Biochemist: What surface does this antibody Fv cover on its target, a Streptomyces LPXTG-site transpeptidase (sortase) family protein?

The target sequence: MSLRHLDRLRPGDRLVLATREATYTYVVDQVLPRTSARDGGVLKPVPRSDVRAGYGYRTAGYYLTLTTCTPAYTSTYRLVVWGKLRSTTPR

The starting Fv: VH: QVQLVQSGAEVKKPGSSVKVSCKASGYTITDDAMHWVRQAPGQGLEWIGYIHPKKDIIEYNQKFKDKATITADESTNTAYMELSSLRSEDTAVYYCARNNVFDDYWGQGTLVTVSS VL: DIQMTQSPSTLSASVGDRVTITCSASSSIYPVHWYQQKPGKAPKLLIYTTDDLESGVPARFSGSGSGTEFTLTISSLQPDDFATYYCHQMSEDPYTFGQGTKVEVK

Predicted structure:
């Protein structure tokens, strides 16, 4: 997936990860349009922004984090998308 | 262009309540969190809580959860904080702030004086 | 709660001095933000995420640190820099500020 298209994801969009063991379906739950590249909290297992109050989570769960890291975006800012696990289908 | 204008100073008796307003212009208050911070005379800054109206989130510093009630009125683009059961140690300047790393705007502060 | 302890609490300095303010956190955190406040005014963000200058902040200001120890440095103090400085964290509830460091004229 091109990181330049990450900005098109919206809450409710599906993200499907197929592995050898299973297919994981995540649903986009939150979009943080802009934060600091040094906002490390967005990448934790229970993700929570250290910079933008109200973005992230406070409870354990199965989260997918997508973030920009390409030259199309400045090193000062990041877009973050979080998905919640909706289903797991064994293969 | 972004401006946060707070209500005027208040003098209150112990045991009473006060409601401080914070009117935003230049942006819509649903777009980001609005924080409340207090500063007692000659003292440092203390975070009270925030509201994110679009996300329907209100978070409090545990110290203030029985003291402060934070609300927002989207139709008037105004945030509010009500302080209850006022005591003399609640005397402080109270600030509203849109303080993320990219949109650091503060109201001018509202002095609340609690005296008998 | 994360306690943020600044040192010194008050610092007397002259124009042109190099000023260093430290901020110690009670447990490991990252990042830290720095605010400037002048009497009768609201705080103003100077440095976000430890070492990034806010727009319009002069280059004489810098920040660094990791873990529990963070610093704010003013390389050559100017008359406009006499103020109180606060470090701040938003990584753990409740959000906390340091107690402040007042930089005053010698």
């Amino acid at each position: 997936m091109s990181l330049r298209h990450l900005d098109r994801l919206r809450p409710g969009d599906r993200l499907v990860l197929a592995t050898r063991e299973a297919t994981y379906t995540y649903v986009v739950d939150q979009v943080l349009p802009r934060t600091s590249a040094r906002d490390g909290g967005v990448l934790k297992p229970v993700p929570r922004s250290d910079v933008r109050a109200g973005y992230g989570y406070r409870t354990a769960g199965y989260y997918l984090t997508l973030t920009t890291c390409t030259p199309a975006y400045t090193s000062t800012y990041r877009l973050v998308v979080w998905g919640k696990l909706r289903s797991t289908t064994p293969r | 262009q972004v401006q946060l204008v707070q209500s005027g100073a208040e003098v209150k008796k112990p045991g009473s309540s006060v409601k401080v307003s914070c009117k935003a212009s230049g942006y819509t208050i649903t777009d980001d969190a609005m924080h409340w911070v207090r500063q007692a005379p000659g003292q440092g800054l203390e975070w009270i809580g925030y509201i994110h109206p679009k996300k329907d989130i209100i978070e409090y510093n545990q110290k203030f959860k029985d003291k402060a009630t934070i609300t927002a009125d989207e139709s008037t683009n105004t945030a509010y904080m009500e302080l209850s059961s006022l005591r003399s140690e609640d005397t402080a300047v109270y600030y509203c702030a849109r303080n993320n790393v990219f949109d650091d705007y503060w109201g001018q502060g509202t002095l609340v004086t609690v005296s008998s | 709660d994360i306690q943020m302890t600044q040192s010194p609490s008050t610092l007397s300095a002259s124009v042109g001095d190099r000023v260093t303010i430290t901020c110690s956190a009670s447990s490991s955190i990252y990042p830290v933000h720095w605010y400037q406040q002048k009497p009768g005014k609201a705080p103003k963000l100077l440095i976000y995420t430890t070492d990034d200058l806010e727009s319009g902040v002069p280059a004489r200001f810098s920040g660094s640190g990791s873990g529990t120890e963070f610093t704010l440095t003013i390389s050559s103090l100017q008359p406009d820099d006499f103020a109180t400085y606060y470090c701040h964290q938003m990584s753990e509830d409740p959000y906390t500020f340091g107690q402040g460091t007042k930089v005053e004229v010698k």

Structural biologist: Mostly loops, with Arg34 to Arg38, Arg48 to Arg58 and Tyr77, beside a strand carrying Gln30 and Val31. Numbering is sequential along each chain; binder residues are marked VH or VL, and the rest are the target's. All structures and binding effects here are computed, not measured. Each round is compared with the template, the best design so far.

Biochemist: What does round one, VH D32E/Y50L, do?

Structural biologist: VH Asp32 forms a salt bridge with Arg52, while VH Tyr50 lies against Ala53 and Gly54, hydrogen-bonding to the latter's backbone. The variant scores far below the template. No reliable placement emerges, so neither mutation can be singled out.

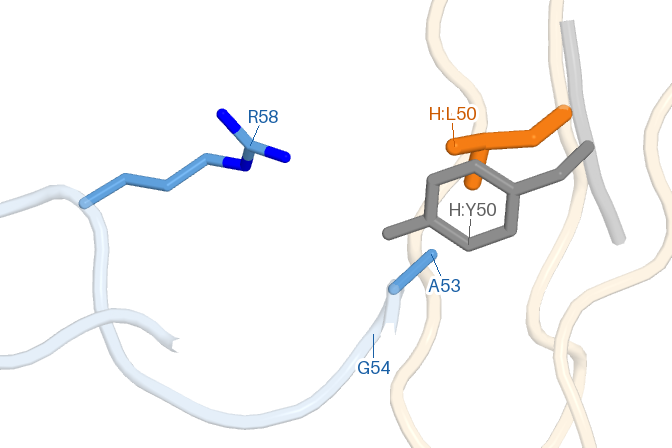
VH Y50L near Ala53, Gly54 and Arg58, with the old side chain gray, the new one orange and target residues blue. Throughout, dashed lines are the polar contacts of just the one model drawn; only those that persist from model to model count as bonds in the text.

Biochemist: And VH Y50L with VL D51E?

Structural biologist: Alongside the same tyrosine, this replaces VL Asp51, which pairs with Arg38. The modelled interface deteriorates. VL Glu51 keeps the salt bridge, but VH Leu50 only grazes Ala53, so losing the ring and its hydroxyl is the likelier cost.

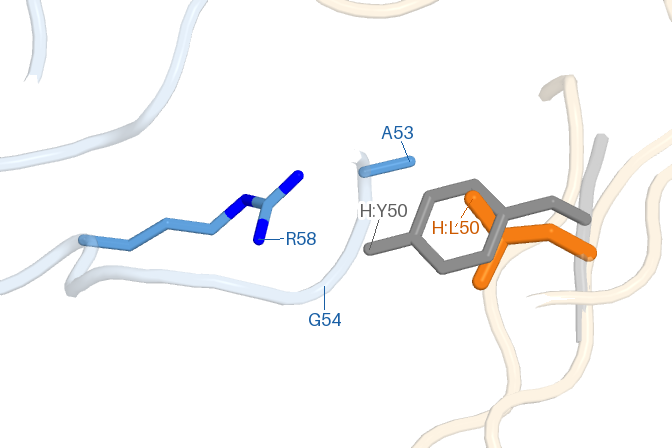
VH Y50L beside Ala53, Gly54 and Arg58.

Biochemist: Round three combines VH Y50I and VL P31Y.

Structural biologist: VH Tyr50 covers Ala53 and Gly54, and VL Pro31 rests on Asp50. The pair comes out far behind in the prediction, with no dependable pose. Isoleucine may cover too little, or tyrosine may crowd the proline's site.

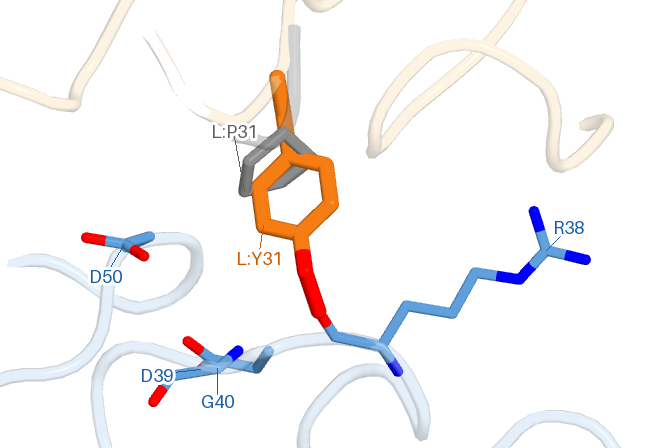
VL P31Y with Arg38, Asp39, Gly40 and Asp50.

Biochemist: What about VH Y50Q/F102H?

Structural biologist: Besides the tyrosine over Ala53 and Gly54, this changes VH Phe102, which nestles against Arg34, Thr35, Ser36 and Tyr77. It is predicted to impair binding severely. The docking is uncertain, but smaller, more polar residues plausibly weaken both packing sites.

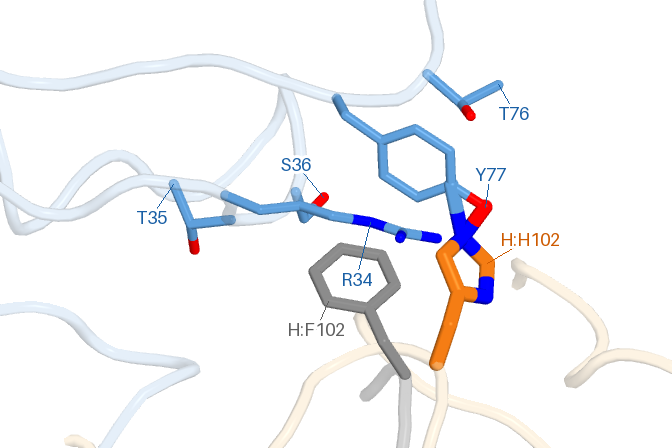
VH F102H among Arg34, Thr35, Ser36 and Tyr77.

Biochemist: And charges at those positions, VH Y50K/F102E?

Structural biologist: The same aromatic contacts are at stake, and the result scores far below the template. No convincing complex forms. Charged groups are costly to bury, which may outweigh any attraction between glutamate and Arg34.

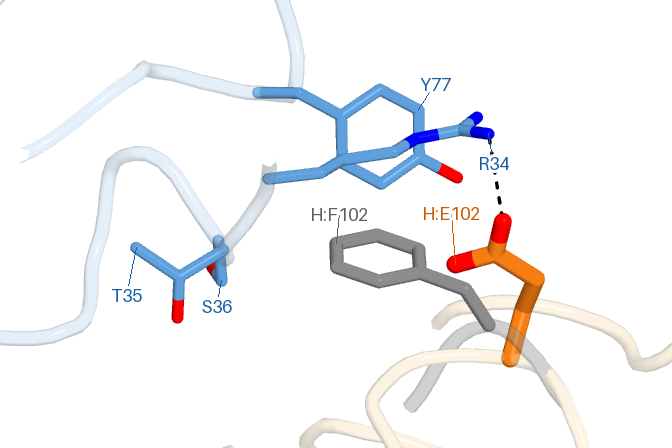
VH F102E among Arg34, Thr35, Ser36 and Tyr77.

Biochemist: Round six is VH D32E/A33L.

Structural biologist: VH Asp32 pairs with Arg52, and VH Ala33 touches Ala53. The modelled interface deteriorates sharply, leaving no trustworthy pose. Leucine may be too bulky for such a close approach, though that is conjecture.

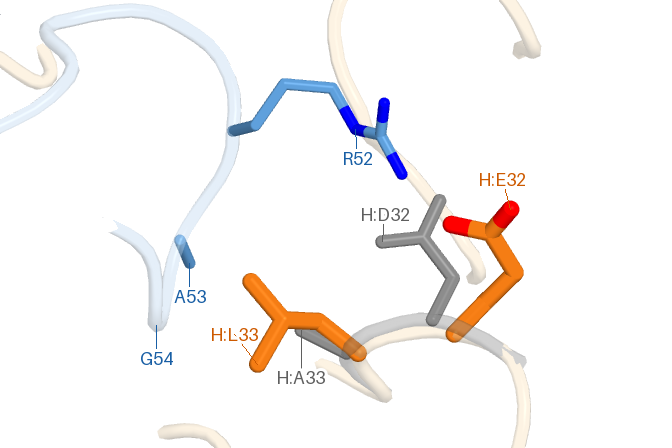
VH D32E/A33L laid onto the template's pose, near Arg52, Ala53 and Gly54.

Biochemist: How does VH E59F with VL Y30F fare?

Structural biologist: VH Glu59 makes a salt bridge with Arg58, while VL Tyr30 just brushes Arg38 and Asp50. This pair comes out ahead in the prediction and becomes the template. VH Phe59 packs against Arg58, which gains a hydrogen bond from VH Tyr50 and stays paired with VL Asp93. VL Phe30 remains peripheral. An aromatic face probably suits an arginine that already has a counter-charge, although neither mutation is tested alone.

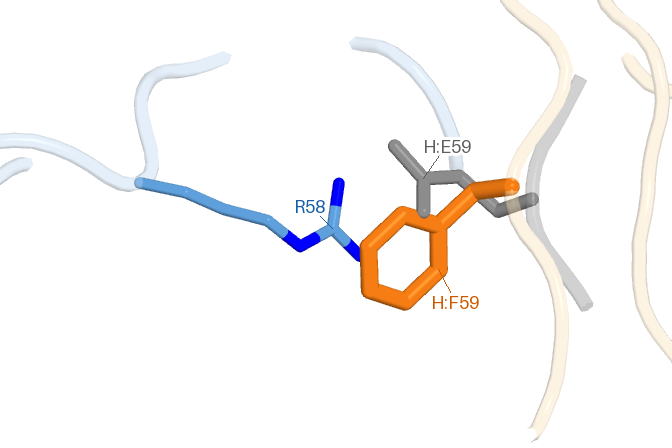
VH E59F beside Arg58.

Biochemist: Next is VH D32A with VL P31F.

Structural biologist: VH Asp32 supplies the charge opposite Arg52, and VL Pro31 leans on Asp50. The variant scores far below the new template and finds no reliable pose. Alanine cannot form the salt bridge, and phenylalanine may be oversized.

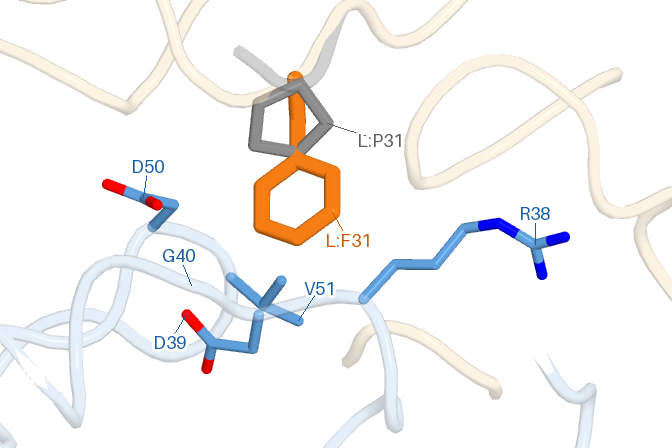
VL P31F laid onto the template's pose, near Arg38, Asp50 and Val51.

Biochemist: What happens with VH Y50R and VL S91D?

Structural biologist: VH Tyr50 now touches Ala53, Gly54 and Arg58; VL Ser91 hydrogen-bonds to Asp50 and, through its backbone, to Arg48. The mutations are predicted to impair binding greatly. The pose is unresolved, but each could introduce repulsion: arginine near Arg58, aspartate near Asp50.

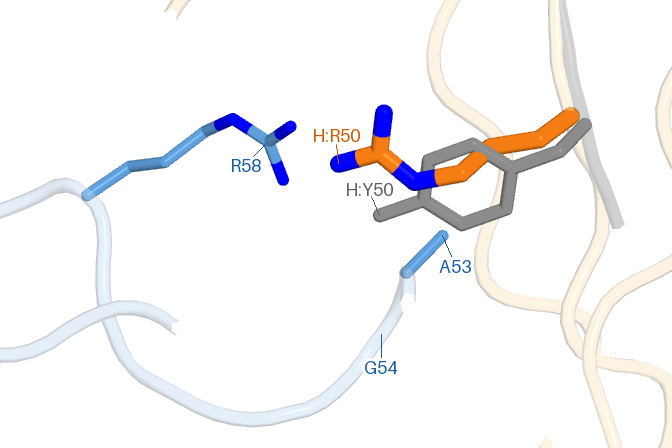
VH Y50R laid onto the template's pose, with Ala53, Gly54 and Arg58.

Biochemist: Round ten is VH D32E/K55Y.

Structural biologist: VH Asp32 bridges to Arg52; VH Lys55 hydrogen-bonds to Gln30 and lies along Gly54 and the target's Tyr55. The modelled interface improves, and both mutations enter the template. VH Glu32 retains the salt bridge and hydrogen-bonds to the target's Tyr55. VH Tyr55 packs on that tyrosine and Gln30, and hydrogen-bonds to the Val31 backbone. VH His52 also settles against the target's Tyr55, while VH Tyr50 loses its Gly54 hydrogen bond. The new ring seems to suit the strand edge, and the earlier setbacks with D32E may reflect its partners.

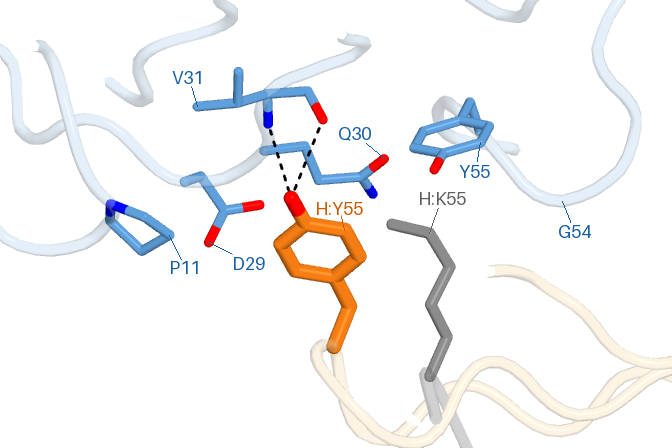
VH K55Y with the target's Gln30, Val31, Gly54 and Tyr55.

Biochemist: What about VH E32F/F59E?

Structural biologist: VH Glu32 engages Arg52 and the target's Tyr55, and VH Phe59 covers Arg58. This falls far behind in the prediction, with no credible placement. Since glutamate at VH 59 is tolerated in the starting design, I suspect mainly the loss of the acid facing Arg52.

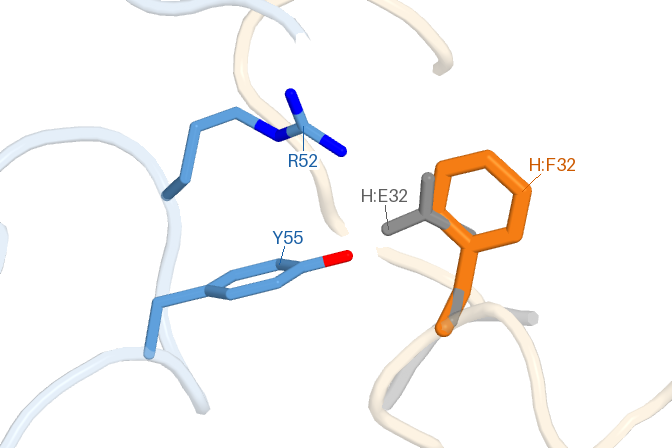
VH E32F laid onto the template's pose, beside the target's Arg52 and Tyr55.

Biochemist: Round twelve brings VH H35T/V101P.

Structural biologist: VH His35 contacts Ala53, and VH Val101 contacts Val51. The variant scores above the template and replaces it. VH Pro101 packs against Arg52, and VH Thr35 hardly reaches Ala53, which VH Tyr50 covers again. VH Glu32 loses its hydrogen bond to the target's Tyr55. Proline may stiffen CDR-H3 in a useful shape, but the two contributions cannot be separated.

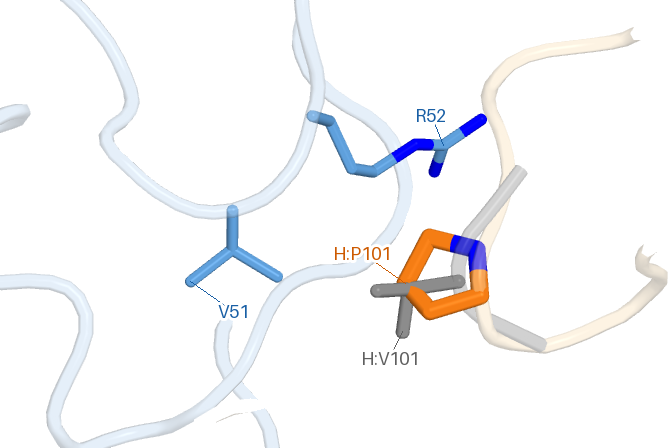
VH V101P beside Val51 and Arg52.

Biochemist: And VH A33S/F59L?

Structural biologist: VH Ala33 now only skims Ala53 and Gly54, while VH Phe59 lies on Arg58. The change is predicted to impair binding. VH Ser33 hydrogen-bonds to the Ala53 backbone and VH Leu59 still contacts Arg58, so the contacts offer no clear explanation. Perhaps a flat ring suits arginine better.

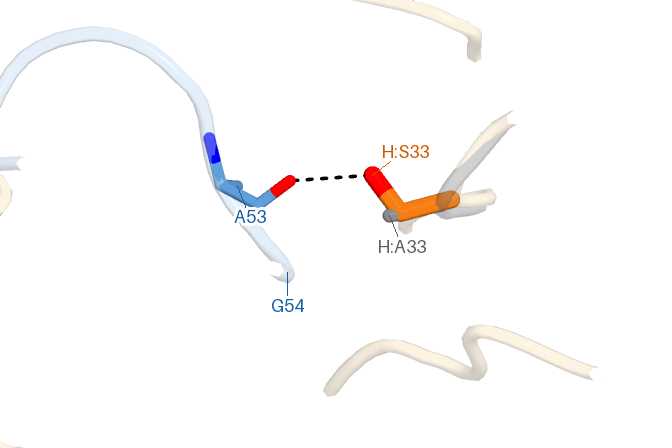
VH A33S near Ala53 and Gly54.

Biochemist: What does VH Y50W with VL Y95N do?

Structural biologist: Both tyrosines hydrogen-bond to Arg58, and VH Tyr50 also covers Ala53 and Gly54. The modelled interface deteriorates. VH Trp50 retains only Gly54, and VL Asn95 has no lasting contact. Arg58 probably misses the hydroxyls.

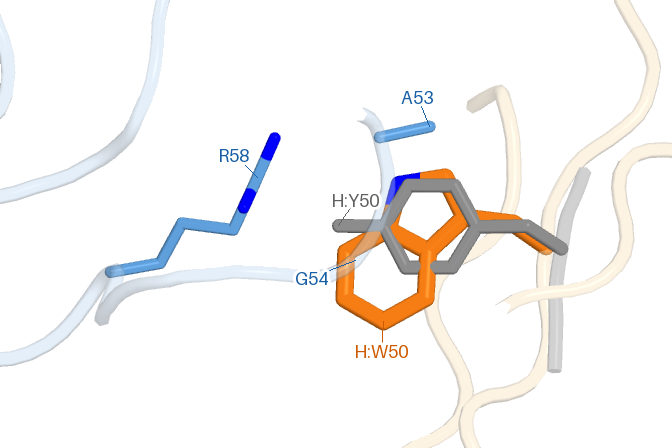
VH Y50W with Ala53, Gly54 and Arg58.

Biochemist: Round fifteen pairs VH F102G with VL D93E.

Structural biologist: VH Phe102 sits against Arg34, Thr35 and Tyr77; VL Asp93 bridges Arg48 and Arg58. The variant scores far below the template. VL Glu93 preserves those salt bridges, whereas VH Gly102 scarcely meets Arg34 and Tyr77. That points to the missing ring, and perhaps a looser loop.

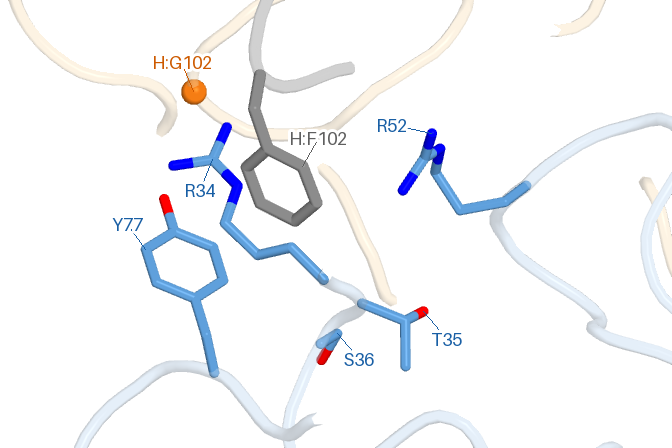
VH F102G with Arg34, Thr35, Ser36 and Tyr77.

Biochemist: How about VL H33R/S91K?

Structural biologist: VL His33 packs against Val51 and hydrogen-bonds to the Asp50 backbone, while VL Ser91 now lightly touches Arg48 and Asp50. They come out far behind in the prediction. VL Arg33 bonds to the Val51 backbone instead, VL Lys91 approaches the like-charged Lys44, and VL Thr49 loses its packing on Ser36 and Arg38. Extra positive charge likely suits this basic surface poorly.

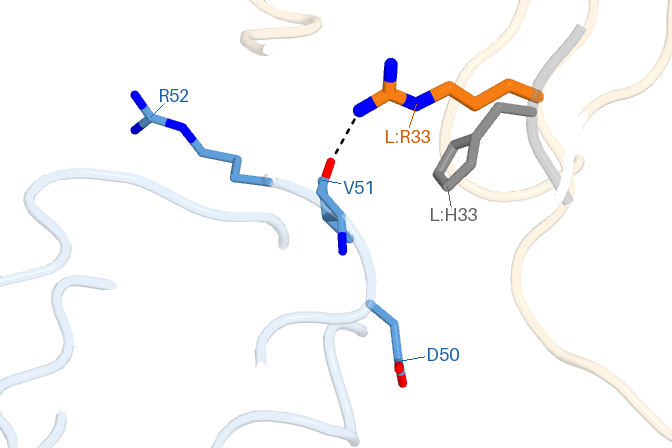
VL H33R near Asp50, Val51 and Arg52.

Biochemist: And VH D31T with VL Y48F?

Structural biologist: VH Asp31 grazes the target's Tyr55, and the framework residue VL Tyr48 grazes Tyr77. The variant scores about level with the template, which stays. VL Phe48 packs against Tyr77 and VH Thr31 remains marginal, suggesting that these rim positions have some latitude.

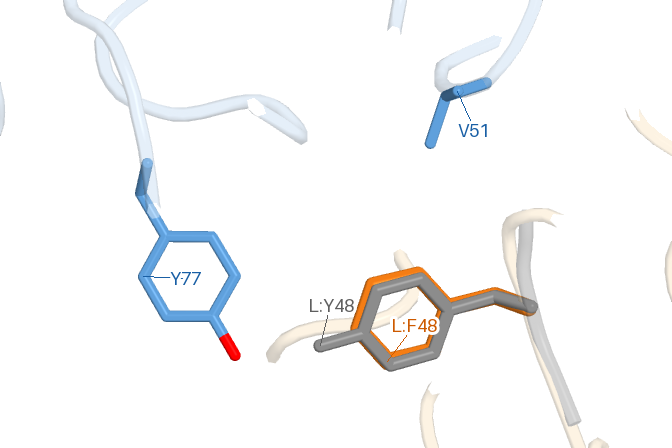
VL Y48F near Val51 and Tyr77.

Biochemist: Round eighteen is VH D31P with VL P31Q.

Structural biologist: VH Asp31 is at the fringe of the target's Tyr55, and VL Pro31 rests on Asp50. The modelled interface deteriorates. VH Pro31 gains a backbone hydrogen bond to that tyrosine, but VL Gln31 only brushes Arg38 and Asp50. Losing the snug VL proline may outweigh the gain.

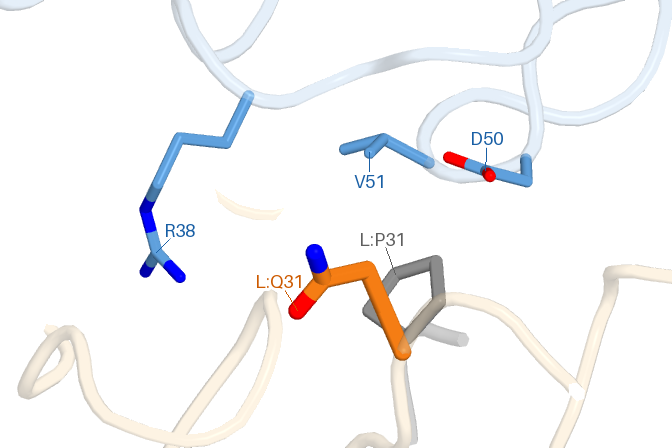
VL P31Q with Arg38, Asp50 and Val51.

Biochemist: Which design is best overall?

Structural biologist: The one from round twelve, carrying VH D32E/H35T/K55Y/E59F/V101P and VL Y30F. It scores far above the start, with a confidently modelled interface.

Its sequence: VH: QVQLVQSGAEVKKPGSSVKVSCKASGYTITDEAMTWVRQAPGQGLEWIGYIHPKYDIIFYNQKFKDKATITADESTNTAYMELSSLRSEDTAVYYCARNNPFDDYWGQGTLVTVSS VL: DIQMTQSPSTLSASVGDRVTITCSASSSIFPVHWYQQKPGKAPKLLIYTTDDLESGVPARFSGSGSGTEFTLTISSLQPDDFATYYCHQMSEDPYTFGQGTKVEVK

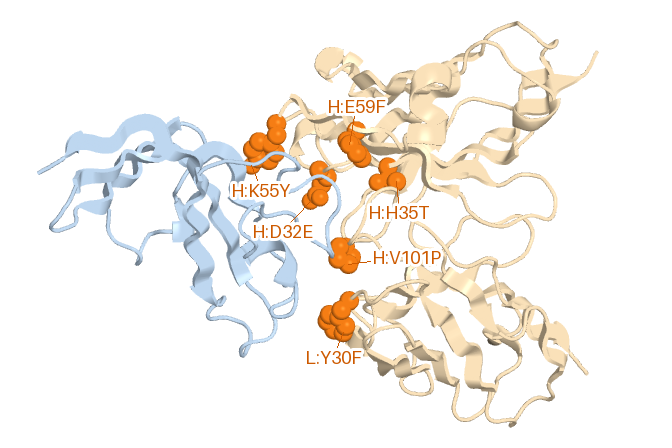
The final complex, target pale blue and binder pale orange, with side chains that differ from the start as orange spheres.

Biochemist: So what does this target want from a binder?

Structural biologist: The predictions favor acids facing its arginines: VH Glu32 at Arg52, VL Asp51 and VL Asp52 at Arg38, and VL Asp93 between Arg48 and Arg58. They also favor aromatics: VH Tyr50 over Ala53 and Gly54, VH Tyr55 at the strand edge, VH Phe59 on Arg58, and VH Phe102 against Arg34, Thr35 and Tyr77. Hydroxyls from VH Tyr50 and VL Tyr95 help hold Arg58, while compact prolines fit at VH 101 and VL 31.

Because the mutations come in pairs, individual preferences remain inferences. Still, the predictions argue against replacing VH Tyr50 or VH Phe102, removing the acid at VH 32, enlarging VL Pro31, or adding positive charge near the target's arginines and Lys44.